Q: The target is a TusA family sulfurtransferase protein from Actinomycetes: MADVVIDCLGEFCPMPVIKLNKAVEKAAPGTTIEILSDDEGSKVDIPVWCRMRGQELVSQEARDGGWAFVVKVA

The starting binder is an antibody Fv, numbered sequentially along each chain: VH: EVQLVESGGGLVQPGGSLRLSCAASGFTLTNDLMSWVRQAPGKGLEWVASIYPPRQTSDYADSVKGRFTISADTSKNTAYLQMNSLRAEDTAVYYCARLDLFDEALDLWGQGTLVTVSS VL: DIQMTQSPSSLSASVGDRVTITCRASQDIDDFLAWYQQKPGKAPKLLIYSADKLQSGVPSRFSGSGSGTDFTLTISSLQPEDFATYYCQQYYSYRLTFGQGTKVEIK

Modelled complex:
């Protein structure tokens, strides 16, 4: 469904945000990026990062012992 | 001026303790990973510990886990490394460094503080 | 942990030589790779981040390349002030790791 998938299961913050940031820098506007994280901090850090960087957080859903965040590149 | 200044190094006997401080100025400890990196005399760089101050999440090199504790006090804009049960092999210059989460690797380093563990 | 292996461990070269240092990661680290210069008695200084991006204030004779597992630092024309030890370092993982270092001596 998402155009890009980043698997950050087993990684602690801030690593999911670092990898999300690099993927967004490489992507064209409108690209959807799904990032998978099982770190509790990501539930705060990813939405905060999206607000700071002007990116759209499309969804956040529980999955596979963690969460899937979908970000649409602005 | 953006800088990091380490302090707290010195001579200590094996089994002793020291607490290192890393004071930040010109920026706040809010969006950066703070790391301690050490260098034994004549040796290369070895990562010791990191902390992400907003979450207070930390990790350690296996060689120091259980003996060292990294912490951060954002109200004092300072990171710390509590070193317990010190061994001769912990003798090194200890640097603190900032990893910029968005653009740069360890882009800011302190001057280092020497820890000597010797009888 | 992600092991970083540098080659060579040391080299001697003349002023003006092209110098190449390599770094290999034990797993794919994308472009999360930095290069540092350290002179005796000084803290390390960041040269290259994101594998190929030059840090502000670093002379253009320094360049980086690579992605995945194999990375290279190049000094296009070695200068006397480039006598130093160089380290690669991955930041793909929270558990940062460095290469063992490469000592560059001016002949």
């Amino acid at each position: 469904m998402a155009d890009v998938v980043i698997d950050c299961l087993g990684e602690f913050c801030p690593m999911p945000v670092i990898k999300l940031n690099k993927a967004v820098e490489k992507a064209a506007p409108g690209t959807t990026i799904e990032i998978l994280s099982d770190d509790e901090g990501s539930k705060v850090d990813i939405p905060v990062w999206c607000r700071m960087r002007g990116q759209e957080l499309v969804s956040q859903e529980a999955r596979d012992g963690g969460w899937a965040f979908v970000v649409k590149v602005a | 001026e953006v800088q990091l200044v380490e302090s707290g190094g010195g001579l200590v006997q094996p089994g002793g303790s020291l607490r290192l401080s890393c004071a930040a100025s010109g920026f706040t400890l809010t969006n950066d990973l703070m790391s301690w990196v050490r260098q034994a005399p004549g040796k290369g760089l070895e990562w010791v510990a990191s902390i992400y101050p907003p979450r207070q999440t930390s990790d350690y090199a296996d060689s120091v886990k259980g003996r060292f504790t990294i912490s951060a006090d954002t109200s004092k804009n300072t990171a710390y490394l509590q070193m317990n049960s010190l061994r001769a092999e912990d003798t090194a210059v200890y640097y603190c460094a900032r990893l910029d989460l968005f653009d740069e690797a360890l882009d800011l380093w302190g001057q280092g503080t020497l820890v000597t563990v010797s009888s | 942990d992600i092991q970083m292996t540098q080659s060579p461990s040391s080299l001697s070269a003349s002023v003006g030589d092209r110098v190449t240092i390599t770094c290999r990661a034990s797993q794919d680290i994308d472009d999360f790779l930095a290069w540092y210069q350290q002179k005796p008695g000084k803290a390390p200084k960041l040269l290259i981040y994101s594998a190929d991006k030059l840090q502000s204030g670093v002379p253009s004779r320094f360049s980086g390349s690579g992605s995945g597992t194999d990375f290279t630092l190049t000094i296009s024309s070695l200068q006397p002030e480039d006598f130093a030890t160089y380290y690669c370092q991955q930041y793909y993982s929270y558990r940062l790791t460095f290469g063992q270092g490469t000592k560059v001596e001016i002949k």

How does it sit?

A: The structures and binding effects here are all computed, not measured. Heavy-chain Leu33, Tyr52, Arg55 and Leu101 gather around the target's Cys13–Pro14 loop, with Arg55 also pairing with target Asp45. The light chain lies along the target helix bearing Met15, Lys19, Lys22 and Lys26.

Q: The first candidate is heavy-chain Tyr52→Phe/Phe102→Leu with light-chain Tyr92→Leu. These positions touch target Cys13 and Pro14, Arg53, and Lys19, respectively. What's the binding verdict?

A: Unfavorable: weaker predicted binding, with no reliable pose. Losing two rings and a hydroxyl may thin the interface, but no single substitution can be blamed.

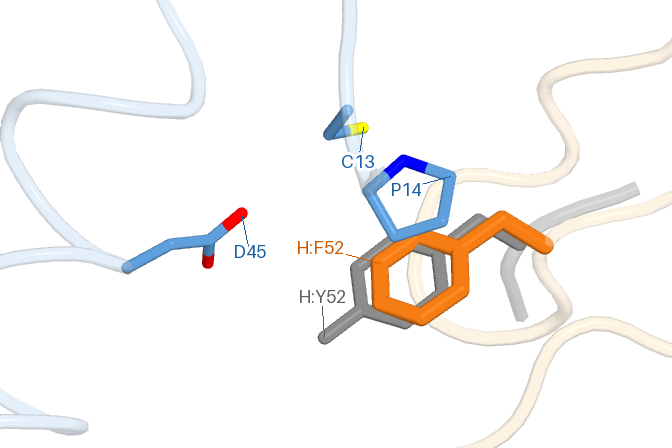
Heavy-chain Tyr52→Phe by target Cys13, Pro14 and Asp45, with the old side chain gray, the new orange and target residues blue. Here and below, any dashes link polar atoms that lie close in one sampled model; the text follows the consensus of the predictions, so the two can differ.

Q: Light-chain Ser93 grazes target Met15. How does Ser93→Tyr affect the bound state?

A: It is essentially unaltered in the prediction. Tyrosine rests against target Glu11, apparently adding little.

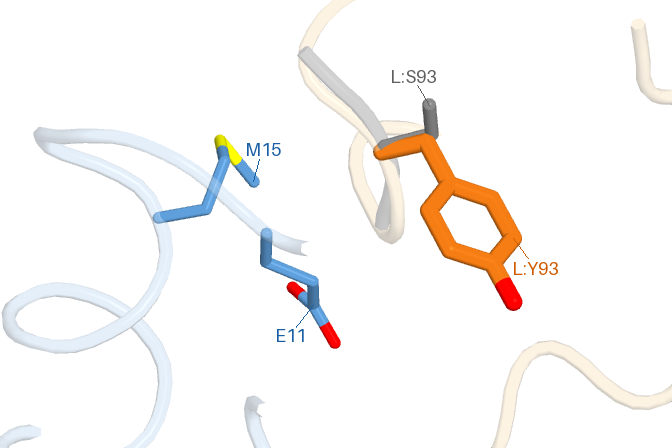
Light-chain Ser93→Tyr near target Glu11 and Met15.

Q: Heavy-chain Tyr52 covers target Cys13 and Pro14. Is Tyr52→Glu alone worth synthesizing for tighter binding?

A: No, it is predicted to bind worse, and its placement is uncertain. A carboxylate probably suits neither this nonpolar patch nor nearby target Asp45.

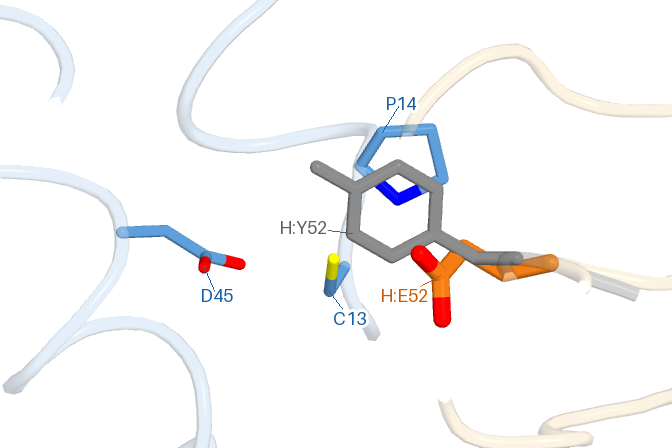
Heavy-chain Tyr52→Glu near target Cys13, Pro14 and Asp45.

Q: What's the verdict on light-chain Tyr94→Ile, where the ring leans on target Met15?

A: Indifferent: no real predicted change. Isoleucine also meets Met15, suggesting that this contact needs no ring.

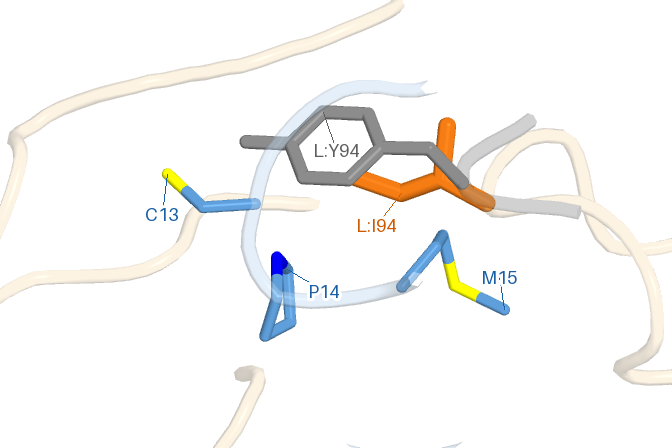
Light-chain Tyr94→Ile beside target Cys13, Pro14 and Met15.

Q: Heavy-chain Leu99 brushes target Ile18, and light-chain Ser50 hydrogen-bonds to target Lys22. What do Leu99→Pro/Ser50→Leu do to the bound state?

A: It is predicted to be greatly destabilised, with no dependable arrangement. Proline may distort the heavy-chain loop, and leucine cannot accept the lysine's hydrogen bond.

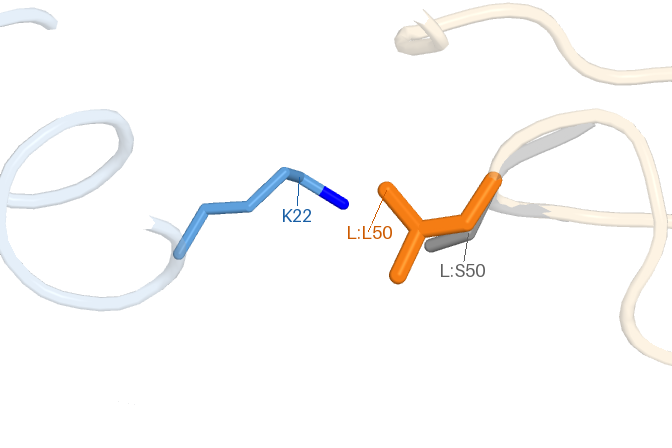
Light-chain Ser50→Leu near target Lys22, overlaid on the earlier design's pose.

Q: Is heavy-chain Tyr52→Trp with light-chain Ser93→Asp worth making? The former site covers target Cys13 and Pro14, and the latter skims Met15.

A: Probably not; predicted binding looks unchanged. Tryptophan keeps both contacts, so another large aromatic seems acceptable, while aspartate stays peripheral. Heavy-chain Asp103 gains a salt bridge to target Lys22, and heavy-chain Arg55 leaves Cys13.

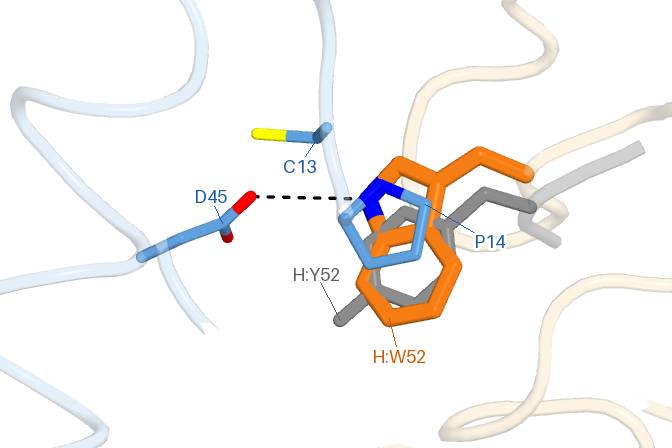
Heavy-chain Tyr52→Trp by target Cys13, Pro14 and Asp45.

Q: Heavy-chain Arg55 meets target Cys13 and Asp45, light-chain Phe32 lies against target Lys19 and Lys22, and light-chain Ser50 bonds to Lys22. What's the verdict on Arg55→Val/Phe32→Tyr/Ser50→Trp?

A: Unfavorable: binding is predicted to weaken, and the geometry is unresolved. Valine cannot form the Asp45 salt bridge and tryptophan may crowd Lys22, though the effects are inseparable.

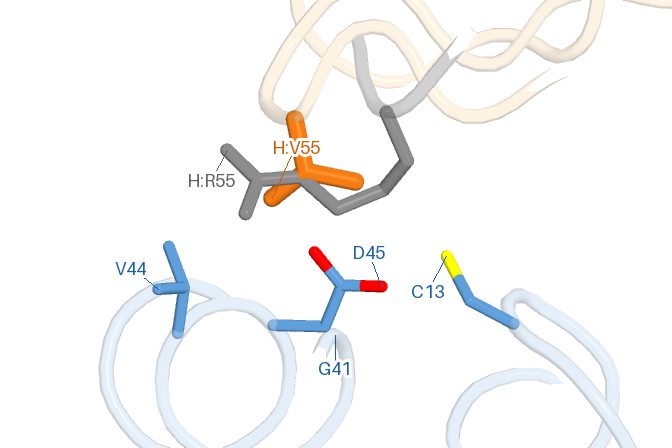
Heavy-chain Arg55→Val near target Cys13, Gly41, Val44 and Asp45.

Q: How does light-chain Phe32→Glu alone, replacing the ring against target Lys19 and Lys22, affect the bound state?

A: The prediction is destabilisation, without a trustworthy pose. Despite its complementary charge, glutamate probably cannot replace a ring lying against the lysines' hydrocarbon stems.

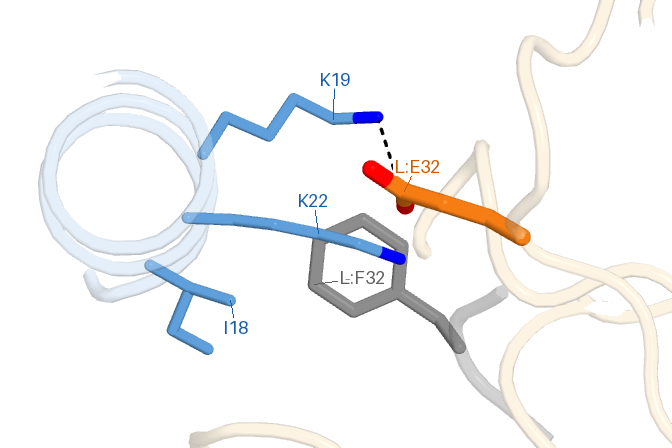
Light-chain Phe32→Glu near target Ile18, Lys19 and Lys22.

Q: Would heavy-chain Tyr52→Asn with light-chain Asp30→Glu/Asp31→Trp merit synthesis? The tyrosine covers target Cys13 and Pro14; the aspartates pair with target Lys26 and Lys22, respectively.

A: No, it is expected to bind far worse, and no clear pose emerges. Giving up both aromatic packing and the Lys22 salt bridge could explain that.

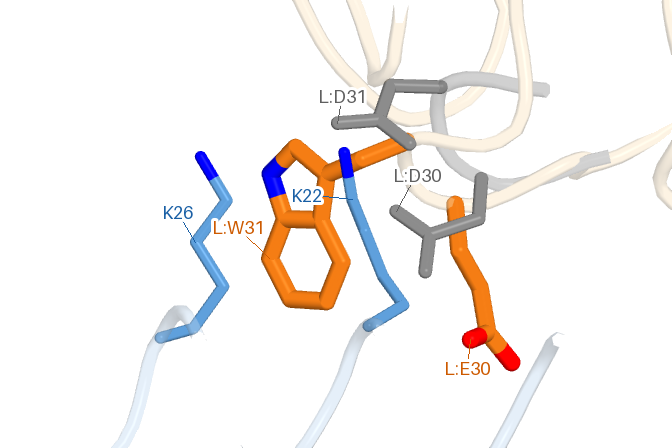
Light-chain Asp30→Glu/Asp31→Trp near target Lys22 and Lys26.

Q: Heavy-chain Asn31 has no lasting contact, while light-chain Asp31 pairs with target Lys22. What's the verdict on Asn31→Tyr/Asp31→Gly?

A: Indifferent: predicted binding holds level. Tyrosine grazes target Asp45 and Val48, and glycine gives up the salt bridge. Shifts elsewhere, including a hydrogen bond from heavy-chain Tyr52 to Asp45, may compensate.

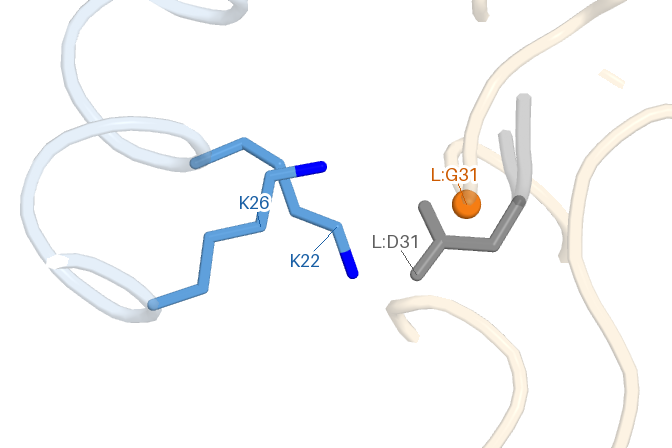
Light-chain Asp31→Gly near target Lys22 and Lys26.

Q: Heavy-chain Thr57 just reaches target Cys13, and heavy-chain Asp103 has no steady partner. How does the bound state respond to Thr57→Trp/Asp103→Ser?

A: It is destabilised in the prediction, and cannot be placed confidently. The sparse original contacts don't explain why. The starting design remains the current lead.

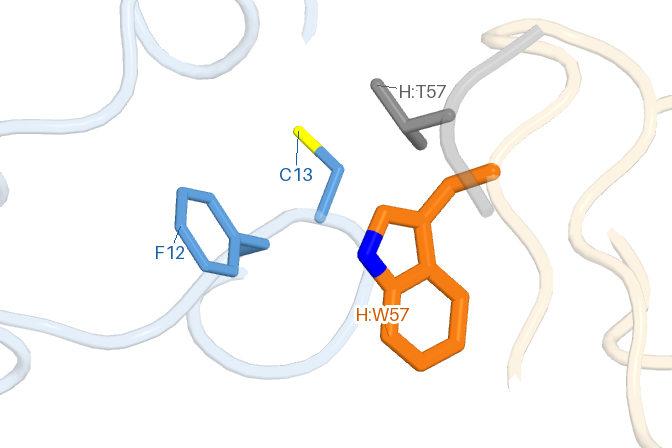
Heavy-chain Thr57→Trp near target Phe12 and Cys13.

Q: Is heavy-chain Phe102→Tyr with light-chain Tyr94→Gln worth synthesizing? The old rings rest on target Arg53 and Met15, respectively.

A: Yes, predicted binding is far stronger, and this becomes the current lead. Tyr102 keeps the Arg53 contact. Gln94 hydrogen-bonds to the backbone of target Gly10 and Phe12 and nestles against Phe12, which heavy-chain Leu33 and Tyr52 now also touch. Tyr52 bonds to target Asp45, though light-chain Asp30 loses target Lys26. An amide plausibly anchors the loop's exposed backbone as isoleucine could not, but neither substitution is tested alone.

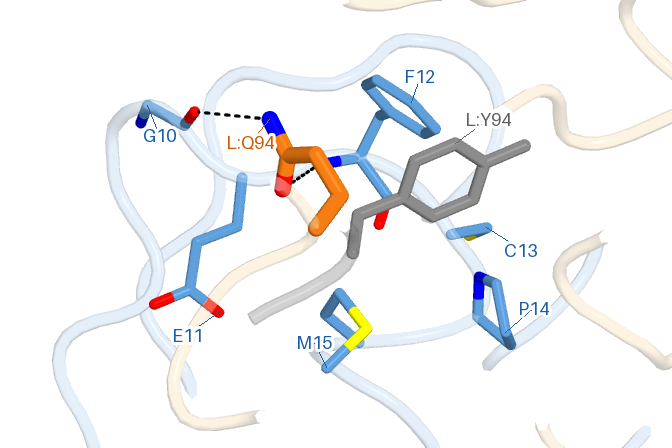
Light-chain Tyr94→Gln beside the target stretch from Gly10 to Met15.

Q: Now heavy-chain Arg55 touches target Gly41 and Val44, heavy-chain Leu101 target Val17 and Ile18, and light-chain Phe32 target Lys19 and Lys22. What's the verdict on Arg55→Trp/Leu101→Asp/Phe32→Tyr?

A: Favorable: stronger predicted binding, so all three join the current lead. Trp55 spreads across target Cys13, Gly41, Val44 and Asp45, hydrogen-bonding to Asp45 as heavy-chain Tyr52 lets go. Asp101 makes only glancing contact, and Tyr32 keeps both lysines. The indole's broad face and NH may drive the gain, although credit belongs to the set.

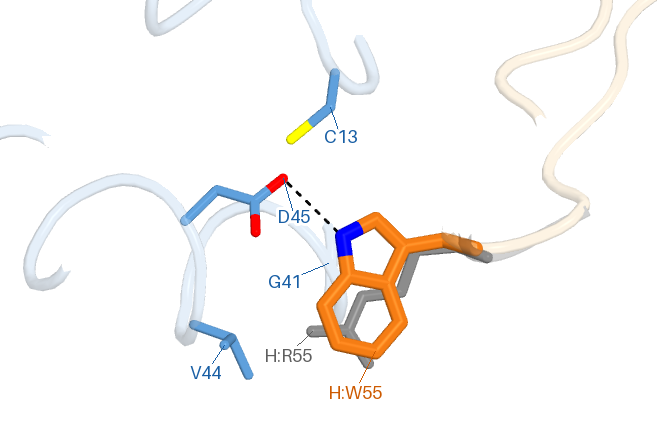
Heavy-chain Arg55→Trp against target Cys13, Gly41, Val44 and Asp45.

Q: Heavy-chain Pro54 makes no consistent contact. What does Pro54→Lys do to the bound state?

A: It is predicted to be stabilised, and the current lead takes this substitution. Lys54 forms a salt bridge with target Asp45, probably supplying the countercharge that Arg55 originally offered.

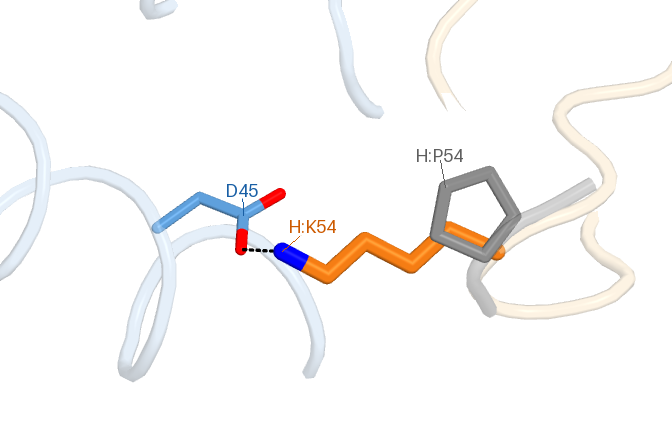
Heavy-chain Pro54→Lys beside target Asp45.

Q: Heavy-chain Glu104 pairs with target Lys22, while light-chain Leu96 has no stable contact. Is Glu104→Asp/Leu96→Phe worth making?

A: Probably not; predicted binding is similar. Neither new residue holds onto the target, but light-chain Asp30 regains target Lys26, perhaps offsetting the lost bridge.

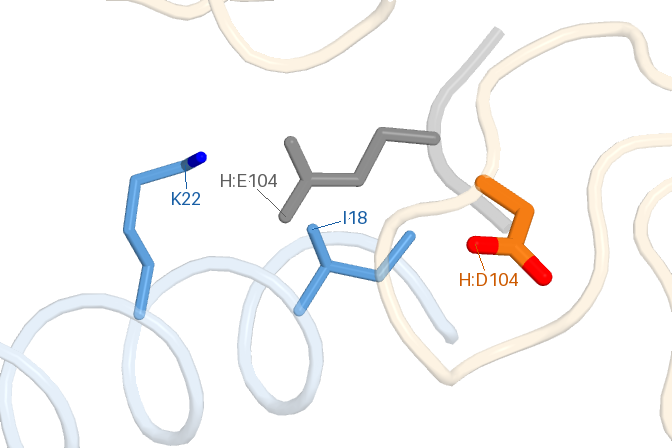
Heavy-chain Glu104→Asp near target Ile18 and Lys22.

Q: What's the verdict on heavy-chain Tyr52→Phe/Trp55→Tyr/Asp100→Phe? Tyr52 covers target Phe12, Cys13 and Pro14; Trp55 spans Cys13, Gly41, Val44 and Asp45; Asp100 brushes Ile18.

A: Unfavorable: weaker predicted binding. Phe52 keeps its packing, Tyr55 retains the hydrogen bond but misses Val44, and Phe100 finds no partner. Heavy-chain Asp103 also approaches the like charge of target Glu25. Reduced coverage and repulsion may both contribute.

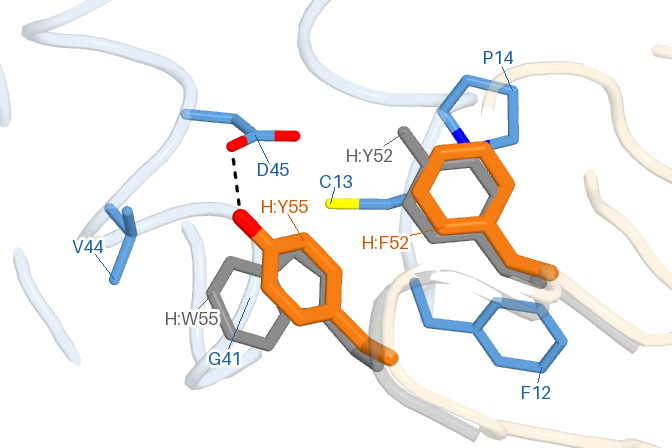
Heavy-chain Tyr52→Phe/Trp55→Tyr by target Phe12, Cys13, Pro14, Gly41, Val44 and Asp45.

Q: Heavy-chain Asp103 lacks a steady contact, and Glu104 pairs with target Lys22. How does Asp103→Ile/Glu104→Asp affect the bound state?

A: It is about unaltered in the prediction. Ile103 stays unengaged, while Asp104 keeps the bridge this time and touches target Ile18. Either acid seems tolerable there.

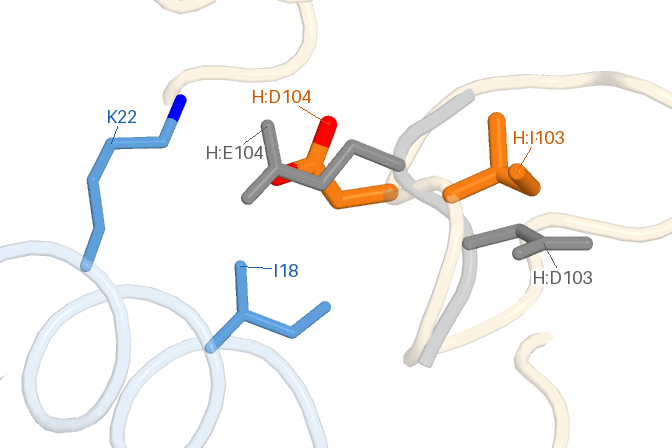
Heavy-chain Asp103→Ile/Glu104→Asp near target Ile18 and Lys22.

Q: Is heavy-chain Tyr52→Lys with light-chain Tyr91→Phe worth synthesizing? Tyr52 covers target Phe12, Cys13 and Pro14, while Tyr91 skims Met15.

A: No, it is predicted to bind far worse. Phe91 still skims Met15. Lys52 pairs with target Asp45 and keeps Cys13 but abandons Phe12 and Pro14, and light-chain Gln94 loses both backbone bonds. A salt bridge apparently cannot replace that hold on the loop.

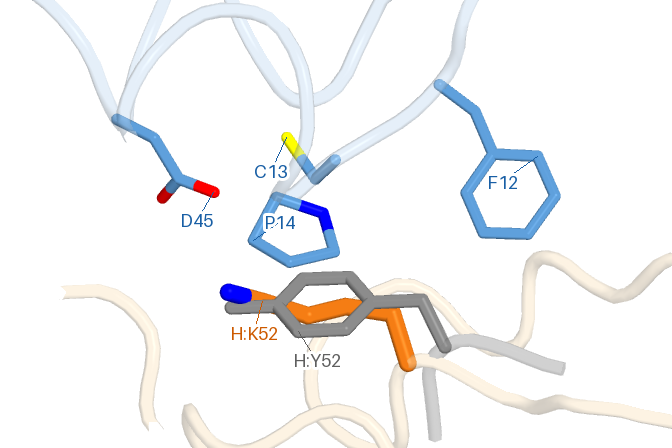
Heavy-chain Tyr52→Lys near target Phe12, Cys13, Pro14 and Asp45.

Q: Which design is best overall?

A: The one carrying heavy-chain Pro54→Lys/Arg55→Trp/Leu101→Asp/Phe102→Tyr and light-chain Phe32→Tyr/Tyr94→Gln. Its interface is confidently modelled, and it is predicted to bind far better than the start: VH: EVQLVESGGGLVQPGGSLRLSCAASGFTLTNDLMSWVRQAPGKGLEWVASIYPKWQTSDYADSVKGRFTISADTSKNTAYLQMNSLRAEDTAVYYCARLDDYDEALDLWGQGTLVTVSS VL: DIQMTQSPSSLSASVGDRVTITCRASQDIDDYLAWYQQKPGKAPKLLIYSADKLQSGVPSRFSGSGSGTDFTLTISSLQPEDFATYYCQQYYSQRLTFGQGTKVEIK

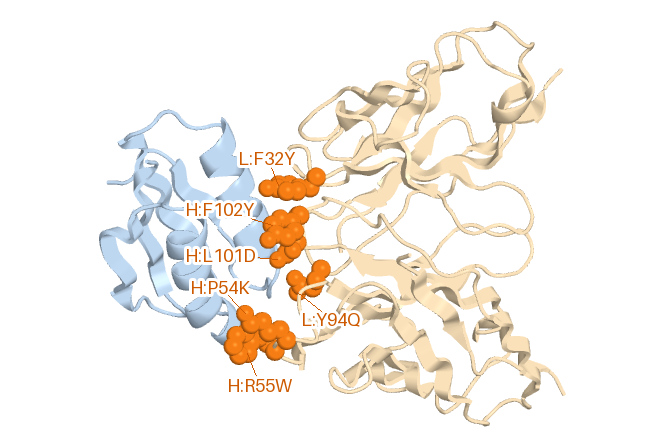
The whole final complex, with the target pale blue, the binder pale orange and side chains differing from the start as orange spheres.

Q: What does this target want from a binder?

A: Around the target's Gly10–Pro14 loop, the predictions favor a large aromatic at heavy-chain position 52 and glutamine at light-chain 94 to bond with the backbone. At target Gly41, Val44 and Asp45, they favor tryptophan at heavy-chain 55 with lysine beside it at 54.

Along the target's lysine-rich helix, they favor a ring at light-chain 32, with light-chain Tyr92 against Lys19 and light-chain Ser50 bonding to Lys22. Acids at light-chain 31 and heavy-chain 104 complement Lys22, though neither bridge looks indispensable.

They argue against trading the rings at heavy-chain 52 or light-chain 32 for charges, even complementary ones. Bulk at light-chain 50 also looks risky, though it appears only alongside other substitutions.